The target is a phage integrase N-terminal SAM-like domain-containing protein from Gammaproteobacteria.

Target sequence: MMCKPGSPFLASIYEQMLTARYAIATINAYLYWIKFFIRYHQLRHPLSLGEAEVQQCLTFLACERRVAAKTQAQALNALVFLYKSVLQRPLGLSMAFQHSSKSPSCLVS

Starting nanobody, numbered sequentially along the chain: QVQLVESGGGLVQAGGSLRLSCAASGSITFIFGMGWYRQAPGKQREVVATSYSGGVTSYADSVKGRFTISRDNDKNTVDLQMNNLKPEDTADYYCRAGVVIRSLGEYEYWGQGTQVTVSS

In silico complex, binder last:
């Protein structure tokens, strides 16, 4: 199951957030992270992905890209919104991932 | 494949009501949006109402307060309740759906249309 960049699905997310009166900056930030997540998983559609793939992406941000904690939190918020509000398949509360910090504990298995 | 089948069109007097229905069938994993468009003779096709996956709805200004879109995710249907119809509402009405088909990806489909004629 594939999701093209600029897809009708992504366009529908923009339209419904605009209709629900989200601030433009929030819409752009959420779409940025949703697109990042799709690209990270080789253009696989988010409906074929789930908690494990979200955890993997967030851990990558912390361990490989070493993004600030605030940046990783923004990505998490966007993906929570995607699964809860758009796909109506909320992520589980016990989802685990490596958090961004000054000294992240990134184990190599 | 996916098919969209509209029903409910017809001839009605001004001030009357009609309910359009559209059923989506086929290999559908997820419907990310369903809506209604219309095209009057000599005019461009225009959006009438849209129902997004999250429950958000949008309406053209010309139909706000008169038309109501509703969606049944269990039956993959979208309905348009049209009240207080005016001659200006005369058009071919088309169902549109944005869908995800498991191994194939994202697609948009159109129905064949249903004619609505509002006489004065």
């Amino acid at each position: 199951m594939m999701c093209k960049p600029g897809s009708p699905f992504l366009a529908s997310i923009y339209e419904q957030m605009l209709t629900a009166r989200y601030a433009i900056a929030t819409i752009n930030a959420y779409l940025y992270w949703i697109k990042f997540f799709i690209r990270y998983h080789q253009l696989r559609h988010p409906l074929s992905l789930g908690e494990a793939e979200v955890q993997q992406c967030l851990t990558f941000l912390a361990c490989e890209r070493r993004v600030a904690a605030k940046t990783q939190a923004q990505a998490l918020n966007a993906l929570v919104f995607l699964y809860k509000s758009v796909l109506q398949r909320p992520l589980g509360l016990s989802m685990a991932f490596q958090h961004s910090s000054k000294s992240p504990s990134c184990l190599v298995s | 494949q996916v098919q969209l089948v509209e029903s409910g069109g017809g001839l009605v007097q001004a001030g009357g009501s009609l309910r359009l229905s559209c059923a989506a069938s086929g290999s559908i994993t997820f419907i990310f949006g369903m809506g209604w468009y219309r095209q009057a003779p000599g005019k461009q096709r225009e959006v009438v109402a849209t129902s997004y996956s999250g429950g958000v709805t949008s309406y053209a200004d010309s139909v706000k307060g008169r038309f109501t879109i509703s969606r049944d995710n269990d039956k993959n249907t979208v309905d348009l309740q049209m009240n207080n119809l005016k001659p200006e509402d005369t058009a071919d009405y088309y169902c549109r759906a944005g869908v995800v088909i498991r191994s194939l990806g994202e697609y948009e489909y159109w129905g064949q249309g249903t004619q609505v004629t509002v006489s004065s």

All structures and outcomes here are computed, with each verdict resting on a predicted interface rather than on an experiment.

## Mutant 1: F30M

The change F30M, in the binder's CDR1, scores far below the starting design, which serves as the template. F30 rests against the target's L47 and L87, whereas with methionine no reliable binding pose emerges. A flexible chain may cover these leucines less well than a broad, rigid ring.

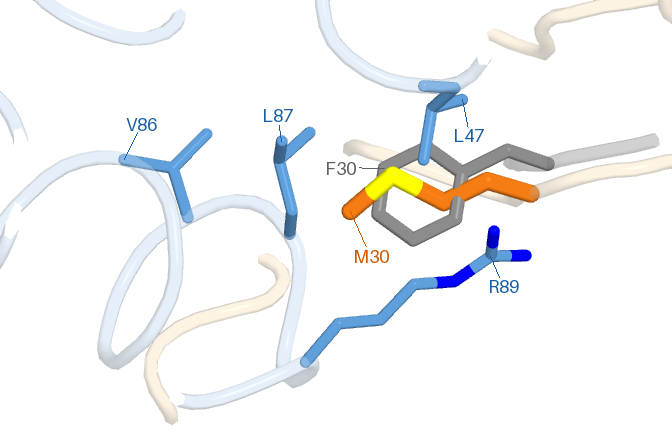
F30M near target L47, V86, L87 and R89, with the old side chain gray, the new one orange and the target's residues blue. In every panel, a dashed line is a polar contact in that particular model; some don't hold up in repeat predictions, and the text doesn't count them.

## Mutant 2: E106I

With E106I in CDR3, the modelled interface deteriorates sharply. The glutamate hydrogen-bonds to the target's S7, H45 and the backbone of F9, and lies against F9 and H45. Isoleucine's side chain cannot form hydrogen bonds, which may be why the complex is no longer predicted with confidence.

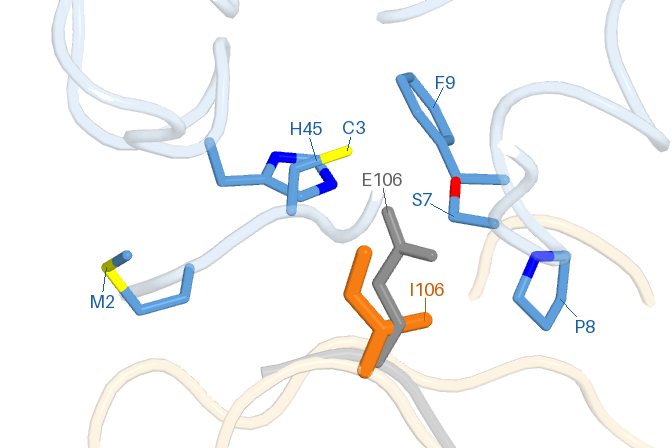
E106I overlaid on the template's pose, near target S7, F9 and H45.

## Mutant 3: F30L

F30L is expected to hurt severely. Leucine might seem a natural partner for the target's L47 and L87, yet the mutant finds no dependable pose. As with methionine, hydrophobicity alone appears insufficient to replace the ring.

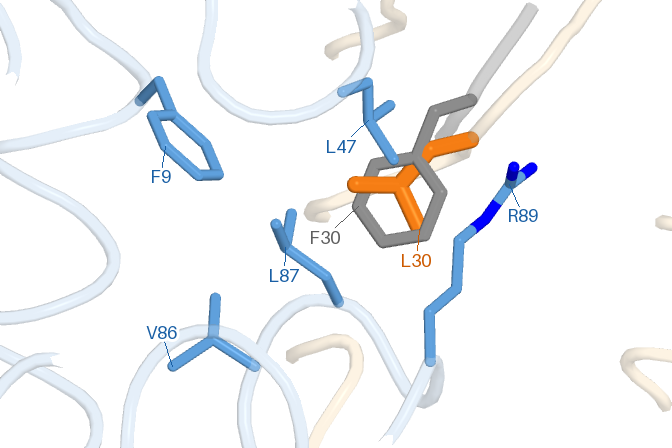
F30L beside target F9, L47 and L87.

## Mutant 4: F32I

The predicted effect of F32I, in CDR1, is strongly negative. F32 lies across the target's P8, F9 and S12, and with isoleucine the binder's placement becomes uncertain. A flat aromatic face probably suits the proline and phenylalanine rings better than a branched chain does.

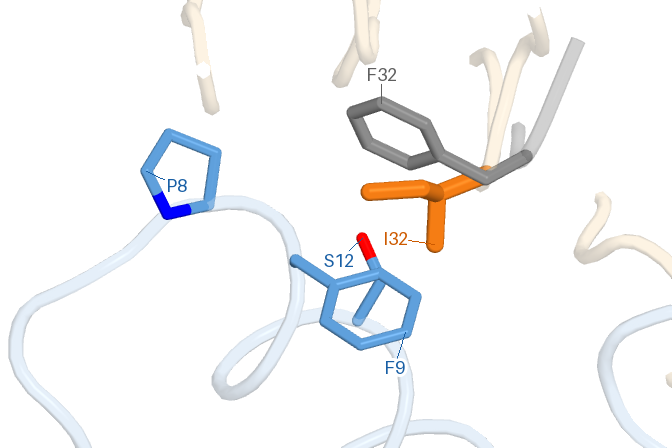
F32I with target P8, F9 and S12.

## Mutant 5: F30D

F30D scores far below the template, and no trustworthy pose is obtained. Aspartate removes the ring and brings a charge to the target's L47 and L87, which cannot compensate for lost hydration. Since uncharged replacements also fare badly, losing the ring may be explanation enough.

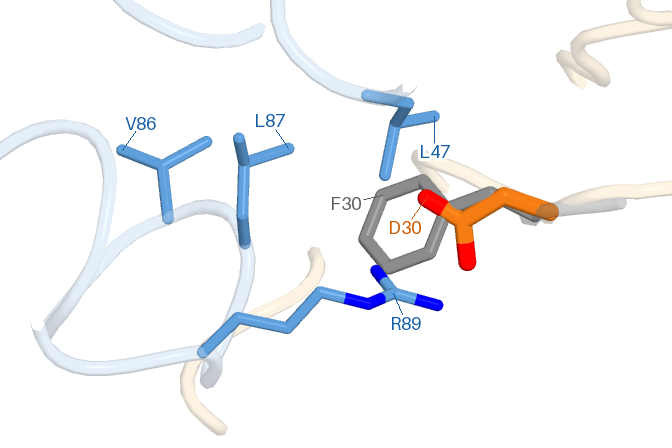
F30D overlaid on the template's pose, near target L47 and L87.

## Mutant 6: F30V

For F30V, the modelled interface deteriorates greatly. Valine is probably too short to span the target's L47 and L87, and the pose is again unresolved. Every replacement tried here points to a need for phenylalanine's size and shape.

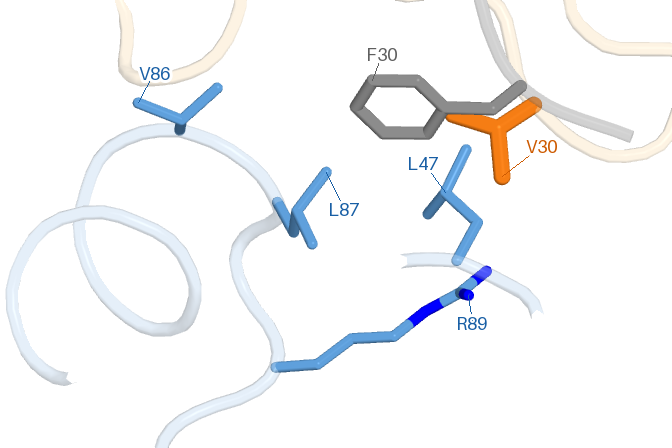
F30V facing target L47, V86 and L87.

## Mutant 7: Y52P

In CDR2, Y52P has a strongly negative predicted effect. The tyrosine lies along the target's helical S12, E15 and Q16 and hydrogen-bonds to E15, while the proline mutant has no credible pose. Proline removes both the aromatic ring and the hydroxyl and also constrains the backbone, so several causes are possible.

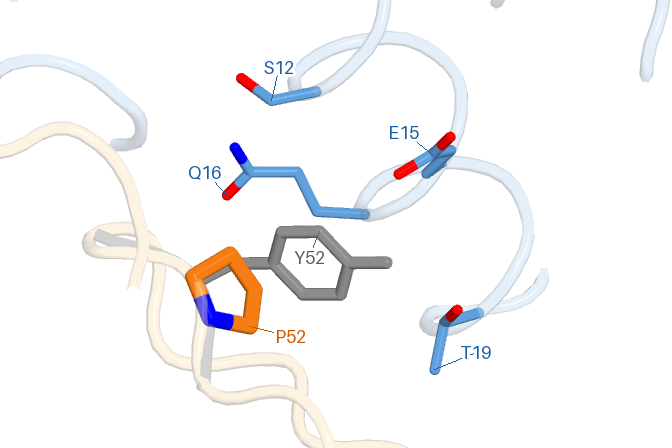
Y52P overlaid on the template's pose, near target S12, E15 and Q16.

## Mutant 8: E106S

E106S is expected to hurt a great deal, leaving the binder without a well-defined pose. Serine can form hydrogen bonds, but it is short and neutral. Together with the isoleucine result, this suggests that the target's S7, H45 and F9 backbone favor a carboxylate.

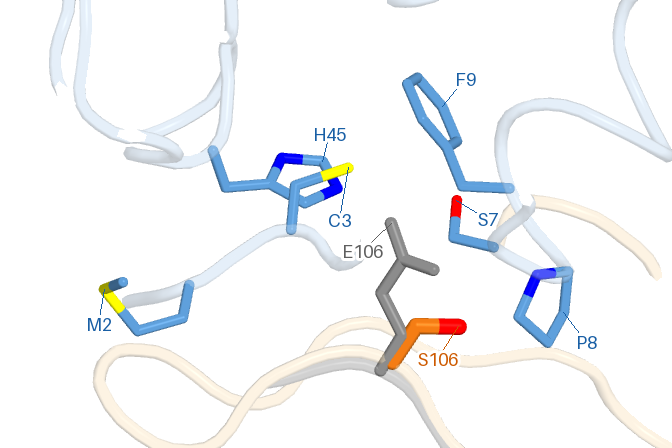
E106S overlaid on the template's pose, near target S7, F9 and H45.

## Mutant 9: S53N

With S53N in CDR2, the modelled interface improves. Serine hydrogen-bonds to the backbone of the target's V86 and, through its own backbone, to Q88. Asparagine keeps the V86 bond, directs its backbone bond to Q16 instead, and presses against V86 and Q88. The binder's G54 gains a backbone-to-backbone hydrogen bond with the target's S85, although Y52 stops resting on S12. The larger amide seems to add contact while preserving the polar link, and this mutant becomes the template.

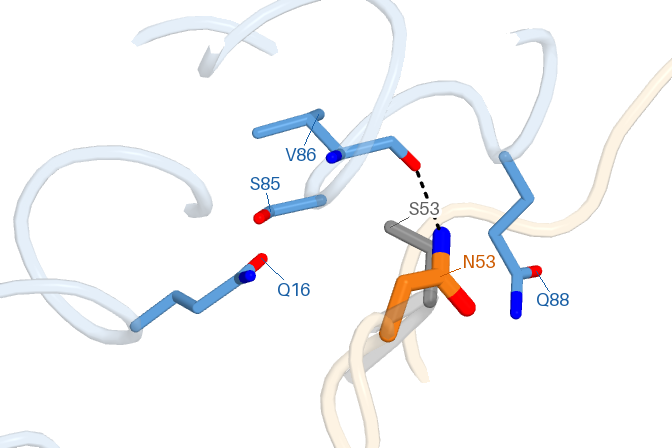
S53N among target Q16, S85, V86 and Q88.

## Mutant 10: F32P

F32P scores far below the new template. The binder adopts another pose, in which P32 meets the target's S94 and M95 instead of P8, F9 and S12. As with isoleucine, removing the aromatic ring seems to undo the original arrangement, and proline may also distort CDR1.

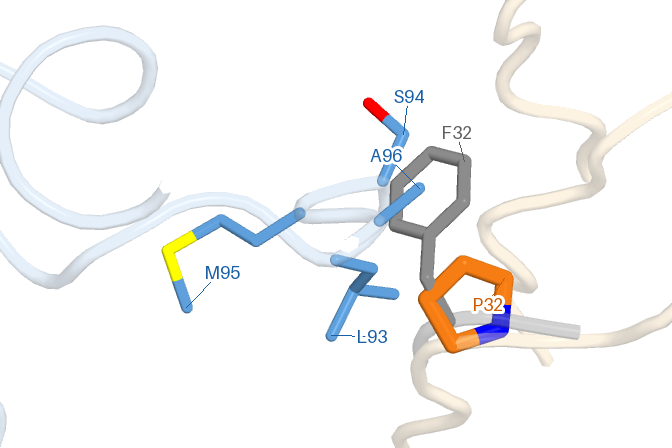
F32P near target S94 and M95, with the old binder overlaid on the new pose.

## Mutant 11: E106D

The predicted effect of E106D is positive, and the change is carried forward. Aspartate still hydrogen-bonds to the target's H45 and F9 backbone and lies against F9, but gives up the S7 bond and the packing on H45. Elsewhere, N53 no longer presses on V86, and the bond between G54 and the target's S85 disappears. These losses do not explain the gain. Unlike isoleucine and serine, however, aspartate retains the carboxylate, perhaps with less flexibility to lose on binding than glutamate.

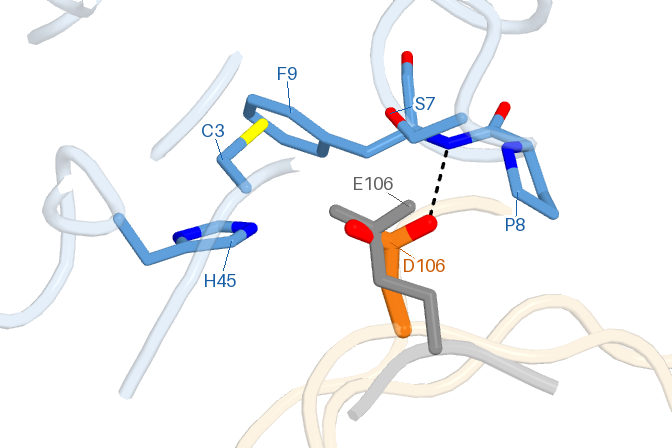
E106D with target S7, F9 and H45.

## Mutant 12: G105R

The modelled interface deteriorates sharply with G105R in CDR3. The glycine only grazes the target's M1 and M2, while arginine makes no consistent contact and the binder sits differently. The loop may need glycine's small size or backbone freedom next to D106.

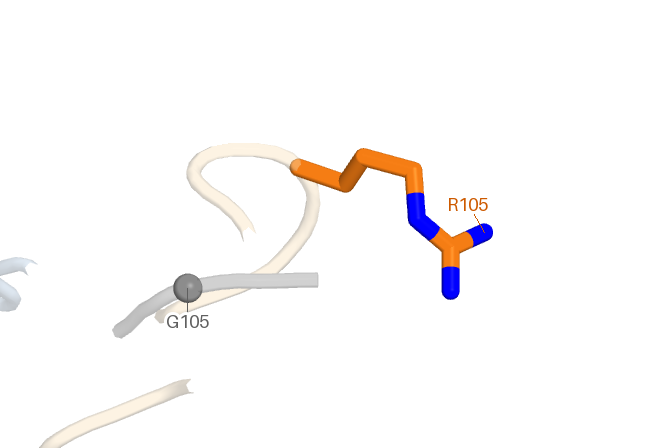
G105R with the old binder overlaid on the new pose, where no target residue is close enough to be drawn.

## Mutant 13: I101T

I101T, also in CDR3, is expected to hurt severely, and its pose is uncertain. I101 merely brushes the target's M1, so direct contacts hardly account for the result. The isoleucine may instead support the shape of the loop.

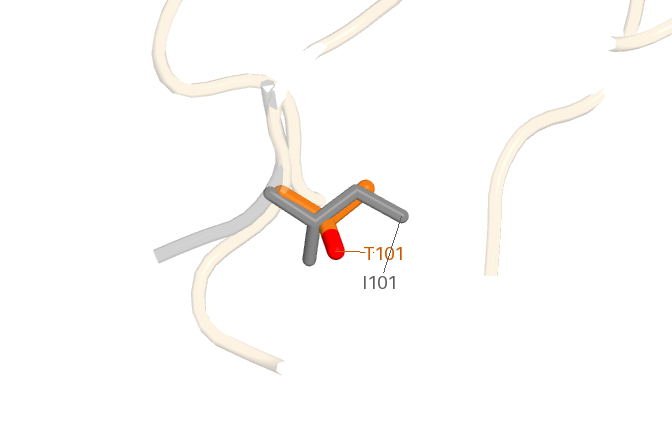
I101T overlaid on the template's pose, with no target residue near enough to be drawn.

## Mutant 14: T29L and G54A

Together, T29L in CDR1 and G54A in CDR2 score above the template, and both are kept. T29 has no stable contact, whereas leucine reaches the target's M1 and L47, extending the hydrophobic patch beside F30. G54 only skims the target's S85 and Q88, while alanine settles against S85. The binder's F32 also gains a backbone hydrogen bond to S12, and V100 regains contact with H45. Either change plausibly fills unused space, but their contributions cannot be separated.

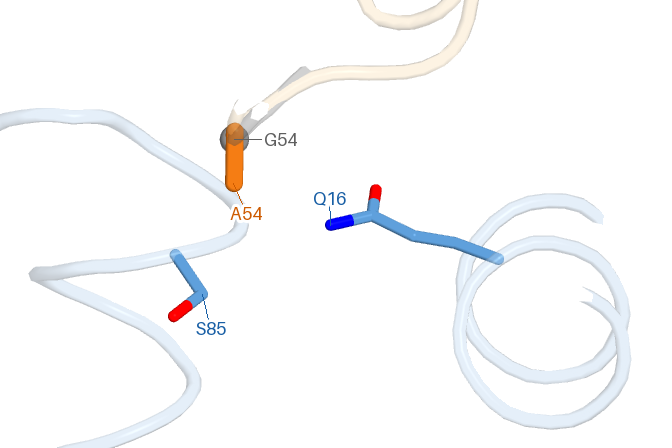
G54A near target Q16 and S85.

## Mutant 15: N53H and S58D

Combining N53H and S58D in CDR2 has a strongly negative predicted effect. Histidine preserves the backbone bond to the target's Q16 and the contact with Q88, but loses the hydrogen bond to the V86 backbone. D58 lies against the target's T19, which serine scarcely reaches. Meanwhile, the binder's L29 leaves M1, Y52 leaves T19, and F32 loses its bond to S12. The missing V86 bond or the new charge beside T19 could be responsible, and neither change is tested alone.

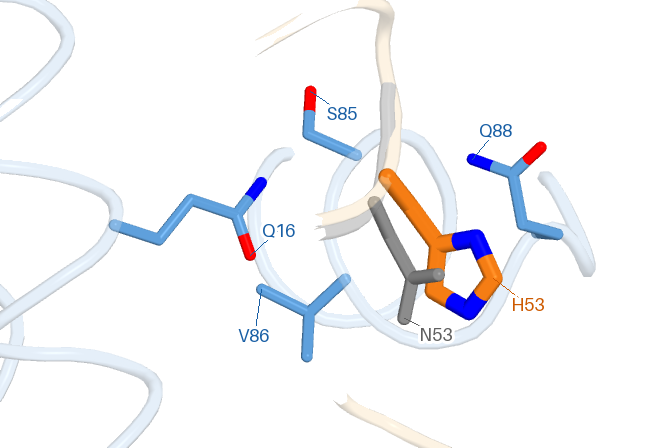
N53H among target Q16, S85, V86 and Q88.

## Mutant 16: F32Y

F32Y scores below the template, though less drastically than the nonaromatic replacements did against theirs. Tyrosine still covers the target's P8, F9 and S12, but the backbone bond to S12 is lost, and the binder's L29 and V100 both lose contact with M1. The ring apparently preserves the local fit, while the added hydroxyl may nudge the binder out of register.

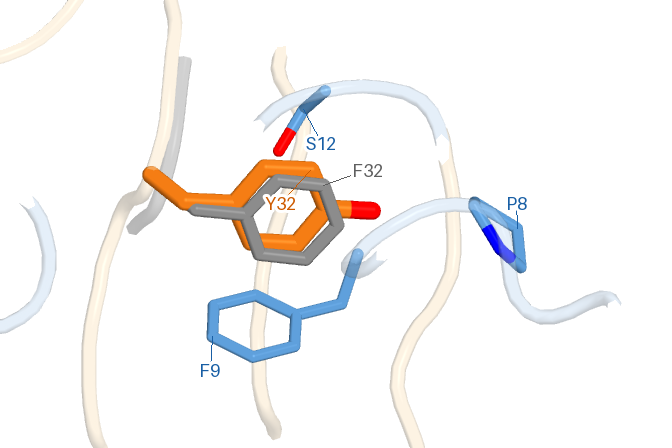
F32Y against target P8, F9 and S12.

## The best design and the target's preferences

The best design is mutant 14, carrying T29L, S53N, G54A and E106D. It scores far above the starting nanobody, and its interface is predicted with confidence.

Final sequence: QVQLVESGGGLVQAGGSLRLSCAASGSILFIFGMGWYRQAPGKQREVVATSYNAGVTSYADSVKGRFTISRDNDKNTVDLQMNNLKPEDTADYYCRAGVVIRSLGDYEYWGQGTQVTVSS

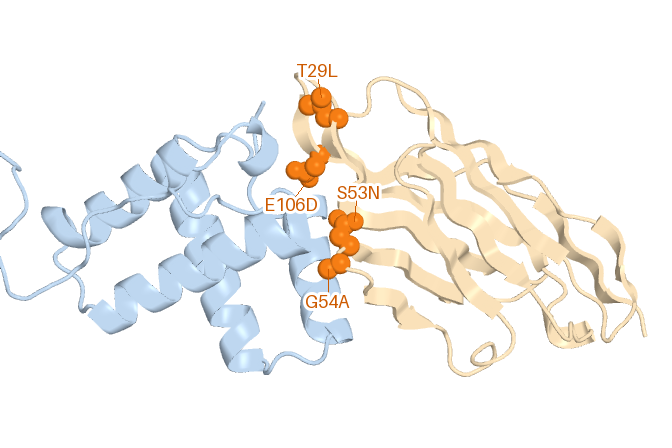
The final complex, with the target pale blue, the binder pale orange and side chains that differ from the start as orange spheres.

The predictions favor phenylalanine at two binder positions: 30, against the target's L47 and L87, and 32, against P8, F9 and S12. The binder's L29 and V100 add hydrophobic cover over M1 and L47. Position 106 favors a carboxylate, preferably aspartate, which in the final model hydrogen-bonds to the target's S7, H45 and F9 backbone.

In CDR2, the predictions favor Y52 along the target's E15, Q16 and T19, and a compact polar residue at 53, asparagine over serine, bonded to the V86 backbone. A54 fits against S85, though its benefit is seen only alongside L29. The binder's V56 and E108 also make contact but remain untested.

The predictions argue against replacing either phenylalanine, even conservatively, removing the acid at 106, placing proline at 52, or pairing H53 with D58. They also favor retaining I101 and G105, where the changes tried are very costly despite little direct contact with the target.